Student: This site mixes glutamates with leucines on its helices and runs into a loop bearing serine and asparagine. How can one antibody Fv suit charged, greasy and polar groups at once? The target is an acyl carrier protein from Aequorivita.

Target sequence: MEKEEIFKLIMSISTEVLPELEGKDIPITDSLKDWGANSIDRAEIVLMTLESLSLNIPMVEVTTTRTIEELVDILHARL

Starting Fv: VH: EVQLQQSGPELVRPGASMKISCKASGYTSTRYNMNWVKQSHGKNLEWIGLILTNYDITSYNQKFKGKATLTVDKSSSTAYMELLSLTSEDSAVYYCARIDLRRGSPRPLEYWGQGTTLTVSS VL: QAVVTQESALTTSPGETVTLTCRSSTGDEAALRYANWVQEKPDHLFTGLIGGANNRLPGVPARFSGSLIGDKAALTITGAQTEDEAIYFCALLYNSRWVFGGGTKLTVL

Folding the sequences together gives this model.
């Protein structure tokens, strides 16, 4: 799975959790926090992404990421 | 309760392609991944890959890249696996197995299809 | 390459407690976190029993329980019944890849 596909998945899940993100062009280098995702929203987005990909990695490895790109890089390395 | 109904047994010639269907009925979650599993010699199970039905995203076991192609038709709740360039080594029983996605899920391979027997004549 | 090892066969009697085990060749305890147990009865009838190592699925009899013991996933049948005669597979999750064990044939005499 390529990084671009993982990014698209994360953005689709983010829009499910935060519908107000629909149609927004969010750079991969940005933080979802800066786009209105609180800590509960971000945890839910990460968990839904891990479940969708059947990824078995500890939450602590992914909850400390700041940018979407950092999250994509960690997930890509494990796929 | 979800039930997975697979297409019937197939007898095919070497070099052919074939497509196995897996239709979900009963209670349906909008979020699930469909897994495909090969059972060889009535014993050994191998994971082929999964498809995320809401996102049309696939992940494959490296061994089956180029052999298997996973697709879904959301309107009929039917998942498909196409097997290409068949050889006698592809003779097996193939299963679909569904994981319903929910927060904190134990990720169970909960629902299984009845299996599709594929025989590649030699 | 990850290999998942199970006992090839076990024999028990009705009313006895039996434990099936599932070990990762890599010793990777993370792979056990989502251990699955699946039952195969004659004519390719597969039924999920346990997910997440210890979560019994809806409709599964209470005599089935899952656990982690050291470097193994375990399926325990407390008070085995004749209808429990089947093949039991475990599946471990290595990152995004499911790896099945070879299956344990349980005979109940």
């Amino acid at each position: 799975m390529e990084k671009e596909e993982i990014f698209k998945l994360i953005m689709s899940i983010s829009t499910e959790v935060l519908p107000e993100l629909e149609g927004k062009d969010i750079p991969i280098t940005d933080s979802l926090k800066d786009w209105g995702a609180n800590s509960i929203d971000r945890a839910e987005i990460v968990l839904m992404t891990l479940e969708s990909l059947s990824l078995n990695i500890p939450m602590v490895e992914v909850t400390t990421t700041r940018t979407i790109e950092e999250l994509v890089d960690i997930l890509h390395a494990r796929l | 309760e979800v039930q997975l109904q697979q297409s019937g047994p197939e007898l095919v010639r070497p070099g052919a392609s074939m497509k196995i269907s897996c239709k979900a009925s009963g209670y349906t979650s909008t979020r699930y991944n469909m897994n495909w599993v090969k059972q060889s010699h009535g014993k050994n199970l191998e994971w082929i890959g999964l498809i995320l039905t809401n996102y049309d995203i696939t992940s494959y076991n490296q061994k089956f890249k180029g052999k298997a192609t996973l697709t879904v038709d959301k309107s009929s709740s039917t998942a498909y696996m196409e097997l290409l360039s068949l050889t006698s080594e592809d003779s097996a029983v193939y299963y679909c197995a569904r994981i319903d996605l929910r927060r904190g899920s134990p990720r169970p391979l909960e629902y299984w299809g009845q299996g599709t027997t594929l025989t590649v004549s030699s | 390459q990850a290999v998942v090892t199970q006992e090839s066969a076990l024999t028990t009697s009705p009313g006895e407690t039996v434990t099936l085990t599932c070990r990762s060749s890599t010793g990777d305890e993370a792979a056990l976190r989502y251990a699955n147990w699946v039952q195969e009865k004659p004519d390719h009838l597969f039924t999920g029993l346990i997910g997440g190592a210890n979560n019994r699925l809806p409709g599964v009899p209470a005599r089935f329980s899952g656990s982690l013991i050291g470097d193994k996933a375990a399926l325990t049948i407390t008070g085995a019944q004749t209808e429990d005669e089947a093949i039991y597979f475990c599946a471990l999750l290595y990152n995004s890849r499911w790896v099945f064990g070879g299956g344990t044939k349980l005979t109940v005499l």

Tutor: Charges need partners, greasy patches need cover, and loops offer hydrogen bonds. Every structure and binding effect here is predicted, not measured. Numbering runs sequentially along each chain, and residues without VH or VL belong to the target. Our first baseline, the starting Fv, has no reliable pose.

Student: Rate VH asparagine 54 to arginine, in CDR-H2, as positive, negative or null for predicted affinity.

Tutor: Positive, most likely. A pose emerges in which VH Arg54 forms a salt bridge with Glu16. Its long, charged side chain plausibly supplies an anchor that neutral asparagine cannot. This mutant becomes the baseline.

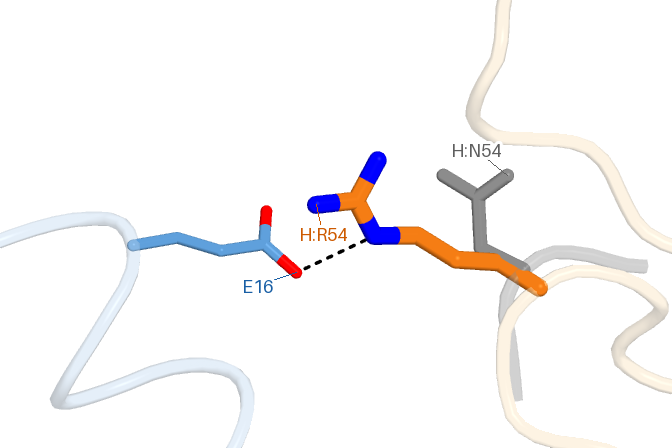
VH asparagine 54 to arginine beside Glu16, with the old side chain gray, the new one orange and target residues blue. In every panel, a dashed line is a polar contact in that particular model; the discussion ignores those that don't recur across predictions.

Student: Tell me plainly whether VL leucine 93 to asparagine, in CDR-L3, helps or harms modelled binding.

Tutor: Harms, severely. VL Leu93 packs against Ser54 and Asn56, and its backbone hydrogen-bonds to Asn56. With asparagine there is no dependable pose, suggesting that the nonpolar side chain matters even beside a polar loop.

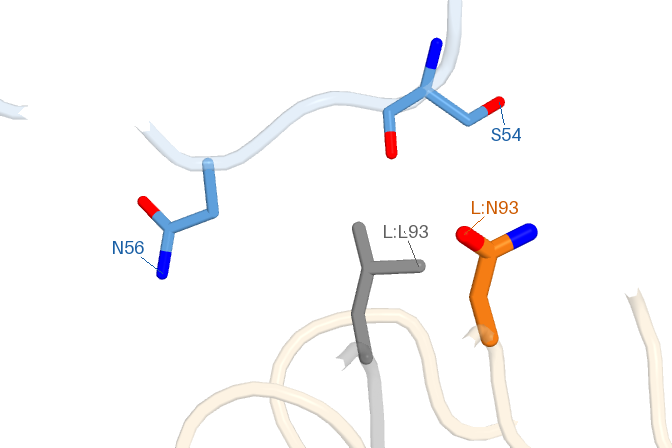
VL leucine 93 to asparagine, with Ser54 and Asn56.

Student: Is binding predicted to improve with VH arginine 54 to tryptophan plus VH isoleucine 99 to arginine?

Tutor: No, it is far worse, and the pose becomes uncertain. Tryptophan cannot keep the Glu16 salt bridge, while CDR-H3 gains a charge where VH Ile99 only grazes Ser54. Either could be responsible.

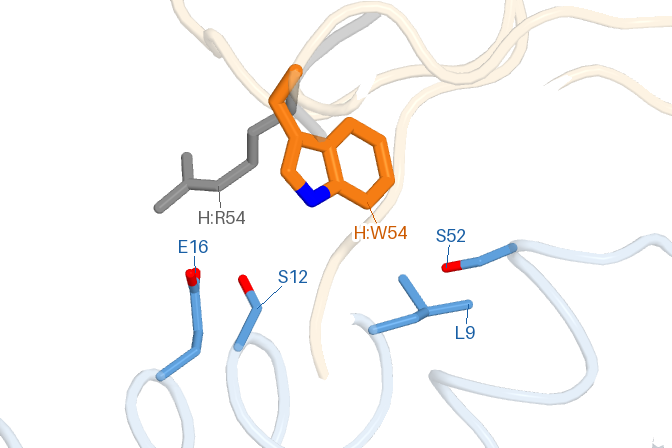
VH arginine 54 to tryptophan, with Leu9, Ser12, Glu16 and Ser52.

Student: How does VH tyrosine 55 to leucine rate for expected affinity?

Tutor: Negative, most likely, with no trustworthy pose. VH Tyr55 in CDR-H2 lies against Leu9 and Ser12 and hydrogen-bonds to Glu16. Leucine lacks both the broad ring and the hydroxyl, so greasiness alone seems insufficient.

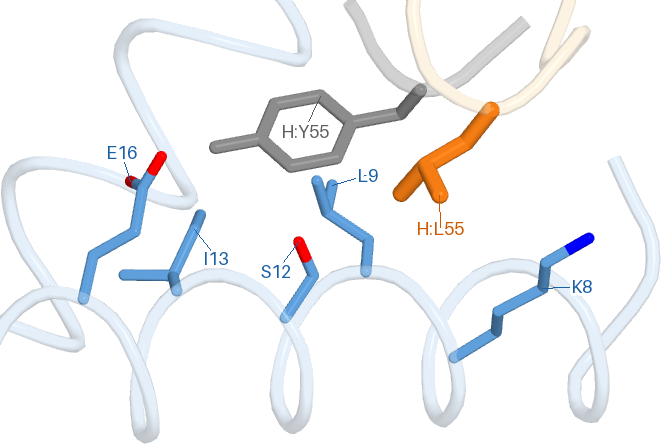
VH tyrosine 55 to leucine, with Leu9, Ser12, Ile13 and Glu16.

Student: Do VH leucine 52 to alanine and VL arginine 33 to tyrosine together help or harm predicted binding?

Tutor: They help, giving a new baseline. VH Ala52 keeps leucine's contact with Ser52 but gives up Leu9. In CDR-L1, VL Tyr33 brushes only Asn56, where arginine also brushed Ile57 and Pro58.

Elsewhere, VH Arg31 gains a salt bridge with Glu51, and VH Asn33 shifts its hydrogen bond from the backbone of Ser52 to that of Glu51. VH Tyr55 settles against Ser52 as VH Leu101 leaves it. The interface may fit more snugly, but neither replacement can take sole credit.

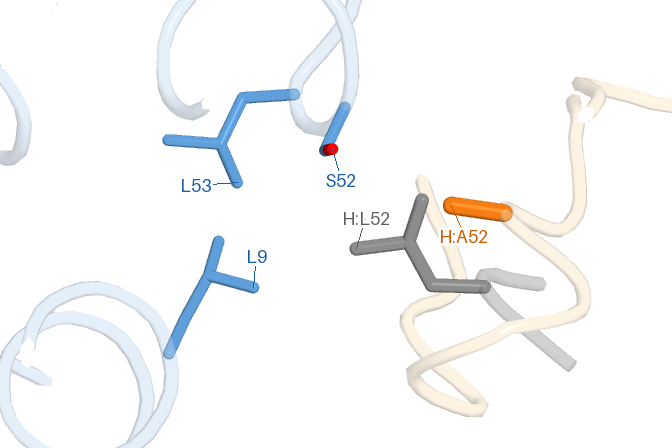
VH leucine 52 to alanine, with Leu9, Ser52 and Leu53.

Student: Should the Fv bind better, by prediction, with VH isoleucine 57 to valine and VH threonine 58 to alanine?

Tutor: Yes, better, and both carry forward. In CDR-H2, VH Val57 covers Met1 and Leu9 as isoleucine does, and VH position 58 still just skims Met1. VH Ser105 and VH Arg107 even lose contacts with Glu51, so the contacts leave this gain unexplained.

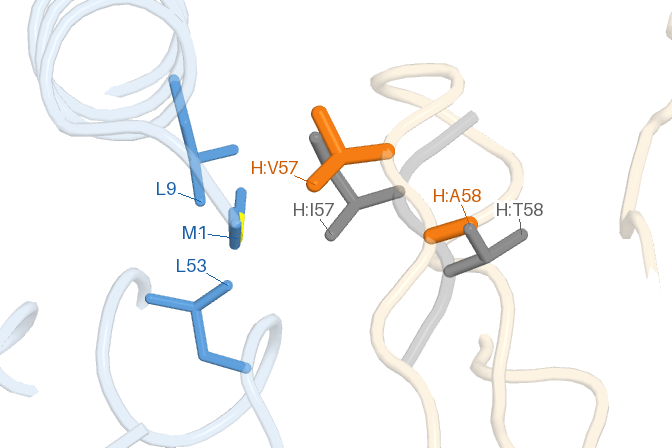
VH isoleucine 57 to valine and threonine 58 to alanine, with Met1, Leu9 and Leu53.

Student: Rate the predicted effect on affinity of VH leucine 101 to lysine with VL serine 96 to leucine.

Tutor: Strongly negative, with no convincing pose. In the baseline, VH Leu101 of CDR-H3 rests on Glu51, and VL Ser96 of CDR-L3 on Leu55. Lysine near glutamate and leucine near leucine sound sensible, but either might disturb a close fit.

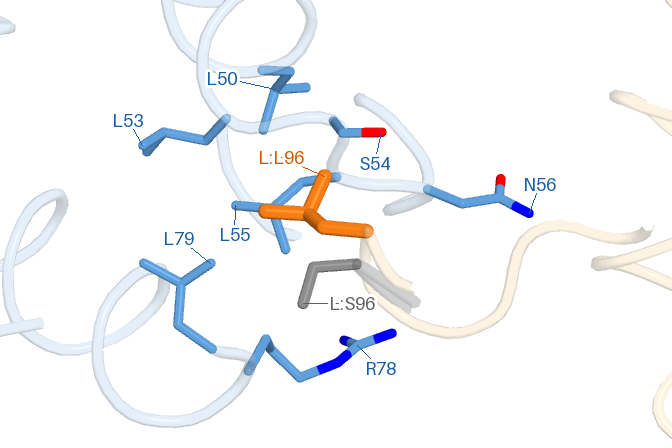
VL serine 96 to leucine, laid onto the earlier design's pose, with Ser54, Leu55, Asn56 and Arg78.

Student: Does VH tyrosine 55 to serine with VH leucine 101 to methionine help or harm modelled binding?

Tutor: Harms, greatly, and the Fv sits differently. VH Tyr55 spans Leu9, Ser12, Ile13, Glu16 and Ser52, hydrogen-bonding to Glu16, whereas serine scarcely reaches Ser52. VH Met101 lies on Met48 instead of Glu51. Losing the ring is a plausible cause, consistent with the leucine mutant at that position, though methionine may contribute.

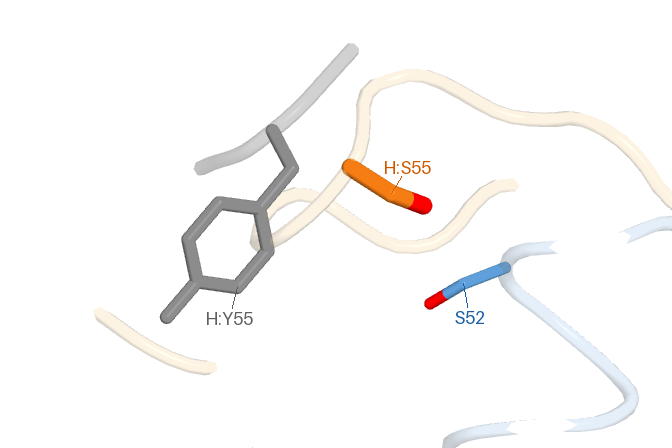
VH tyrosine 55 to serine, the old binder laid onto the new pose, with Ser52.

Student: Is binding expected to be better with VH isoleucine 99 to threonine?

Tutor: No, much worse, and no clear pose remains. VH Ile99 has no consistent target contact in this baseline, so contacts cannot explain it. Perhaps its nonpolar side chain supports CDR-H3, which would also fit the earlier arginine mutant.

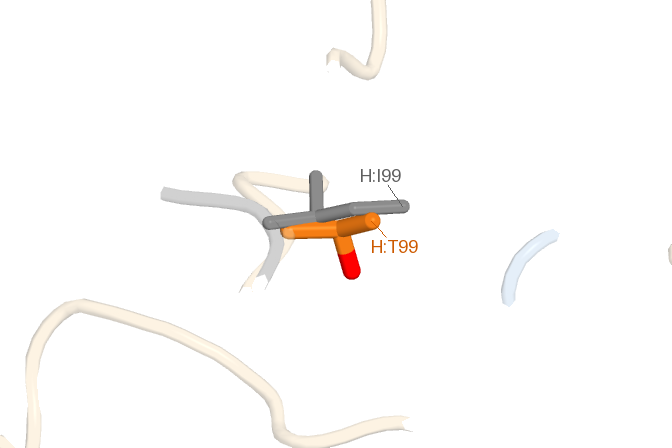
VH isoleucine 99 to threonine, laid onto the earlier design's pose, with no target residue close enough to draw.

Student: Rate VL alanine 30 to glutamine with VL alanine 31 to valine for predicted affinity.

Tutor: Positive, most likely, and this becomes the baseline. In CDR-L1, VL Gln30 keeps alanine's backbone hydrogen bond to Asn56, adds a side-chain bond to it and packs against Pro58. VL position 31 still only grazes Asn56, and VH Val57 loses Leu9. Pairing amide with amide is an attractive explanation, although glutamine is not tested alone.

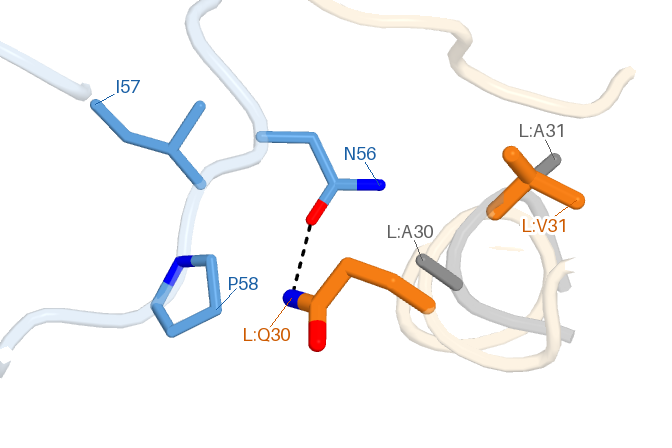
VL alanine 30 to glutamine and alanine 31 to valine, with Asn56, Ile57 and Pro58.

Student: Plainly, do VH arginine 107 to asparagine and VL leucine 93 to lysine help or harm computed binding?

Tutor: They harm it badly. VH Arg107 in CDR-H3 hydrogen-bonds to the Leu55 backbone, while asparagine merely brushes Glu51. VL Lys93 gains hydrogen bonds to Ser54 and keeps the backbone bond to Asn56, but stops packing on it. Despite some new packing elsewhere, VH Gly104 and VL Gln30 lose backbone bonds to Glu51 and Asn56, and VH Leu50 leaves Ser54. New bonds apparently need not repay a disturbed fit.

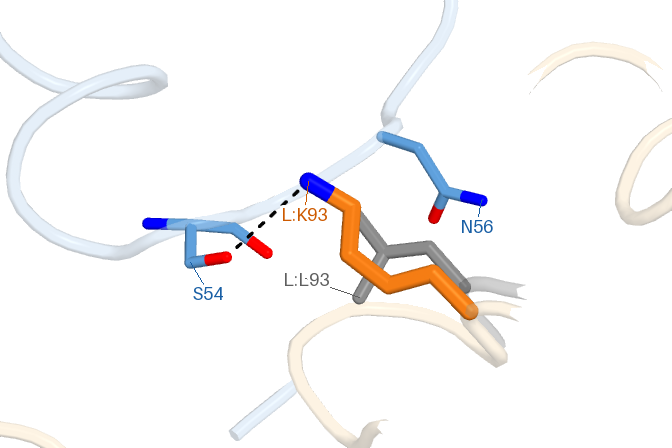
VL leucine 93 to lysine, with Ser54 and Asn56.

Student: Does predicted binding improve with VH valine 57 to isoleucine and VH arginine 107 to glycine?

Tutor: No, it worsens. VH Ile57 reaches beyond Met1 to Glu5 and Leu9, but glycine surrenders the Leu55 bond. At Ser54, a hydrogen bond from VH Asn33 appears and VH Leu50's packing goes. Losing arginine may matter, but this also undoes part of an earlier favorable pair.

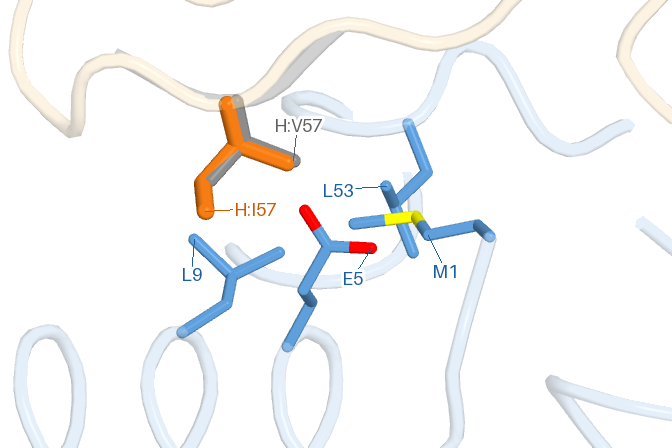
VH valine 57 to isoleucine, with Met1, Glu5, Leu9 and Leu53.

Student: Rate VH leucine 101 to tyrosine plus VH serine 105 to aspartate for expected affinity.

Tutor: Negative, most likely. VH Tyr101 keeps the packing on Glu51 and adds a hydrogen bond to its backbone. However, VH Ser105's backbone bond to Glu51, present in this baseline, vanishes with aspartate, and Ser54 again trades VH Leu50 for VH Asn33. Repulsion between the acids is a possible cause.

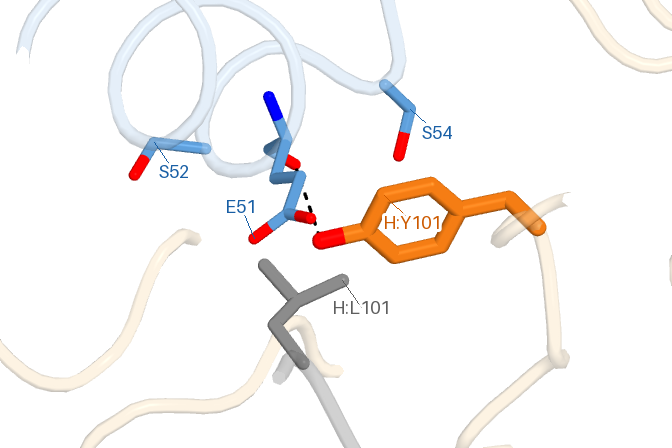
VH leucine 101 to tyrosine, the old binder laid onto the new pose, with Glu51, Ser52 and Ser54.

Student: Does VH arginine 107 to asparagine with VL glutamine 30 to threonine help or harm predicted binding?

Tutor: Harms. The Leu55 bond disappears, and VL Thr30 hardly meets Asn56, losing glutamine's hydrogen bonds and its Pro58 contact. VH Leu50 also leaves Ser54. Both shorter side chains probably lack the reach this loop requires.

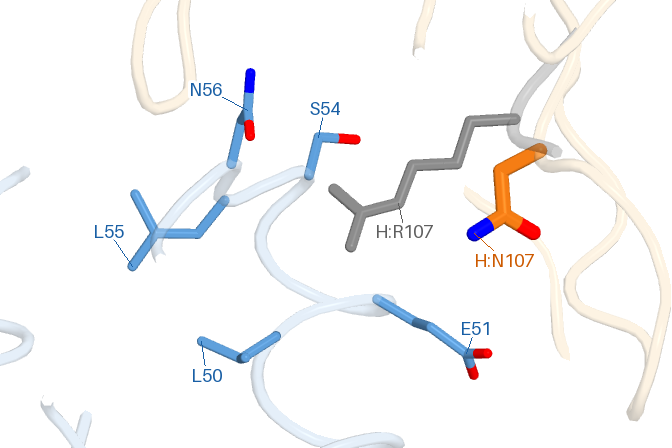
VH arginine 107 to asparagine, with Glu51, Ser54, Leu55 and Asn56.

Student: Is the Fv predicted to bind better with VH arginine 31 to lysine, in CDR-H1?

Tutor: No, far worse, without a credible pose. VH Arg31 forms a salt bridge with Glu51, and lysine preserves the charge. The interaction therefore seems to need arginine's reach or its flat guanidinium group, which can donate several hydrogen bonds.

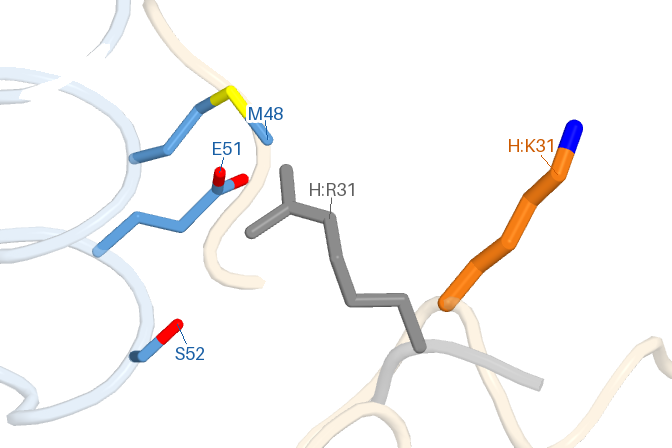
VH arginine 31 to lysine, with Met48, Glu51 and Ser52.

Student: Rate VH arginine 102 to isoleucine with VL glutamine 30 to arginine for modelled affinity.

Tutor: Negative, most likely. VH position 102 only skims Glu51 either way. VL Arg30 retains the Asn56 backbone bond and Pro58 packing, but loses the side-chain bond and brings positive charge near Arg78, which may repel it. VH Val57 regains Leu9, and Ser54 once more exchanges VH Leu50 for VH Asn33.

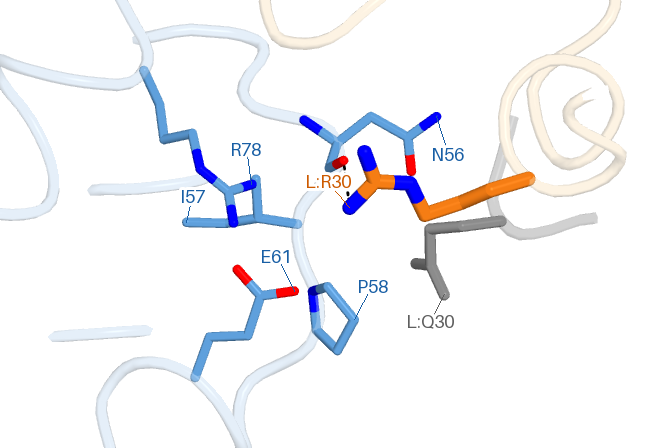
VL glutamine 30 to arginine, with Asn56, Pro58, Glu61 and Arg78.

Student: Which design comes out best?

Tutor: The baseline carrying VH Ala52, Arg54, Val57 and Ala58 with VL Gln30, Val31 and Tyr33. It is predicted to bind far better than the start, with a well-defined interface.

Final Fv: VH: EVQLQQSGPELVRPGASMKISCKASGYTSTRYNMNWVKQSHGKNLEWIGLIATRYDVASYNQKFKGKATLTVDKSSSTAYMELLSLTSEDSAVYYCARIDLRRGSPRPLEYWGQGTTLTVSS VL: QAVVTQESALTTSPGETVTLTCRSSTGDEQVLYYANWVQEKPDHLFTGLIGGANNRLPGVPARFSGSLIGDKAALTITGAQTEDEAIYFCALLYNSRWVFGGGTKLTVL

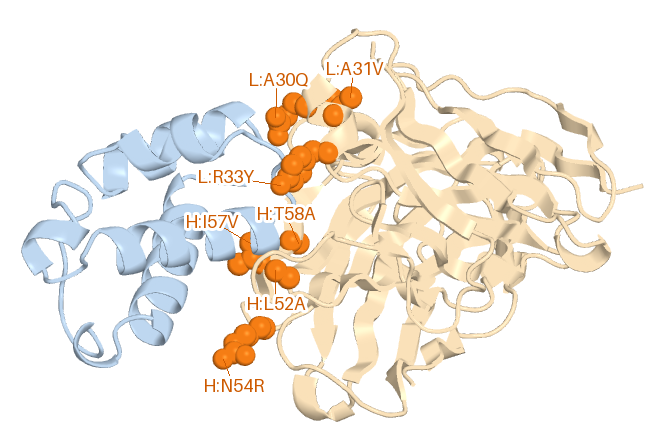
The whole final complex, with the target pale blue, the binder pale orange and side chains differing from the start as orange spheres.

Student: So what does this target want?

Tutor: The predictions favor arginines facing the glutamates: VH Arg54 at Glu16, VH Arg31 at Glu51 and, though never varied, VH Arg103 at Glu44. They favor a hydroxyl-bearing ring, VH Tyr55, across the Leu9 to Glu16 stretch, and close CDR-H3 contact with Glu51. The loop suits nonpolar VL Leu93 and the long, neutral amide of VL Gln30 at Asn56, with VH Arg107 reaching the Leu55 backbone.

They disfavor lysine at VH 31, smaller side chains at VH 55, and polar ones at VH 99 or VL 93. On weaker evidence from paired replacements, avoid shortening VH Arg107, adding an acid beside Glu51 or placing positive charge near Arg78.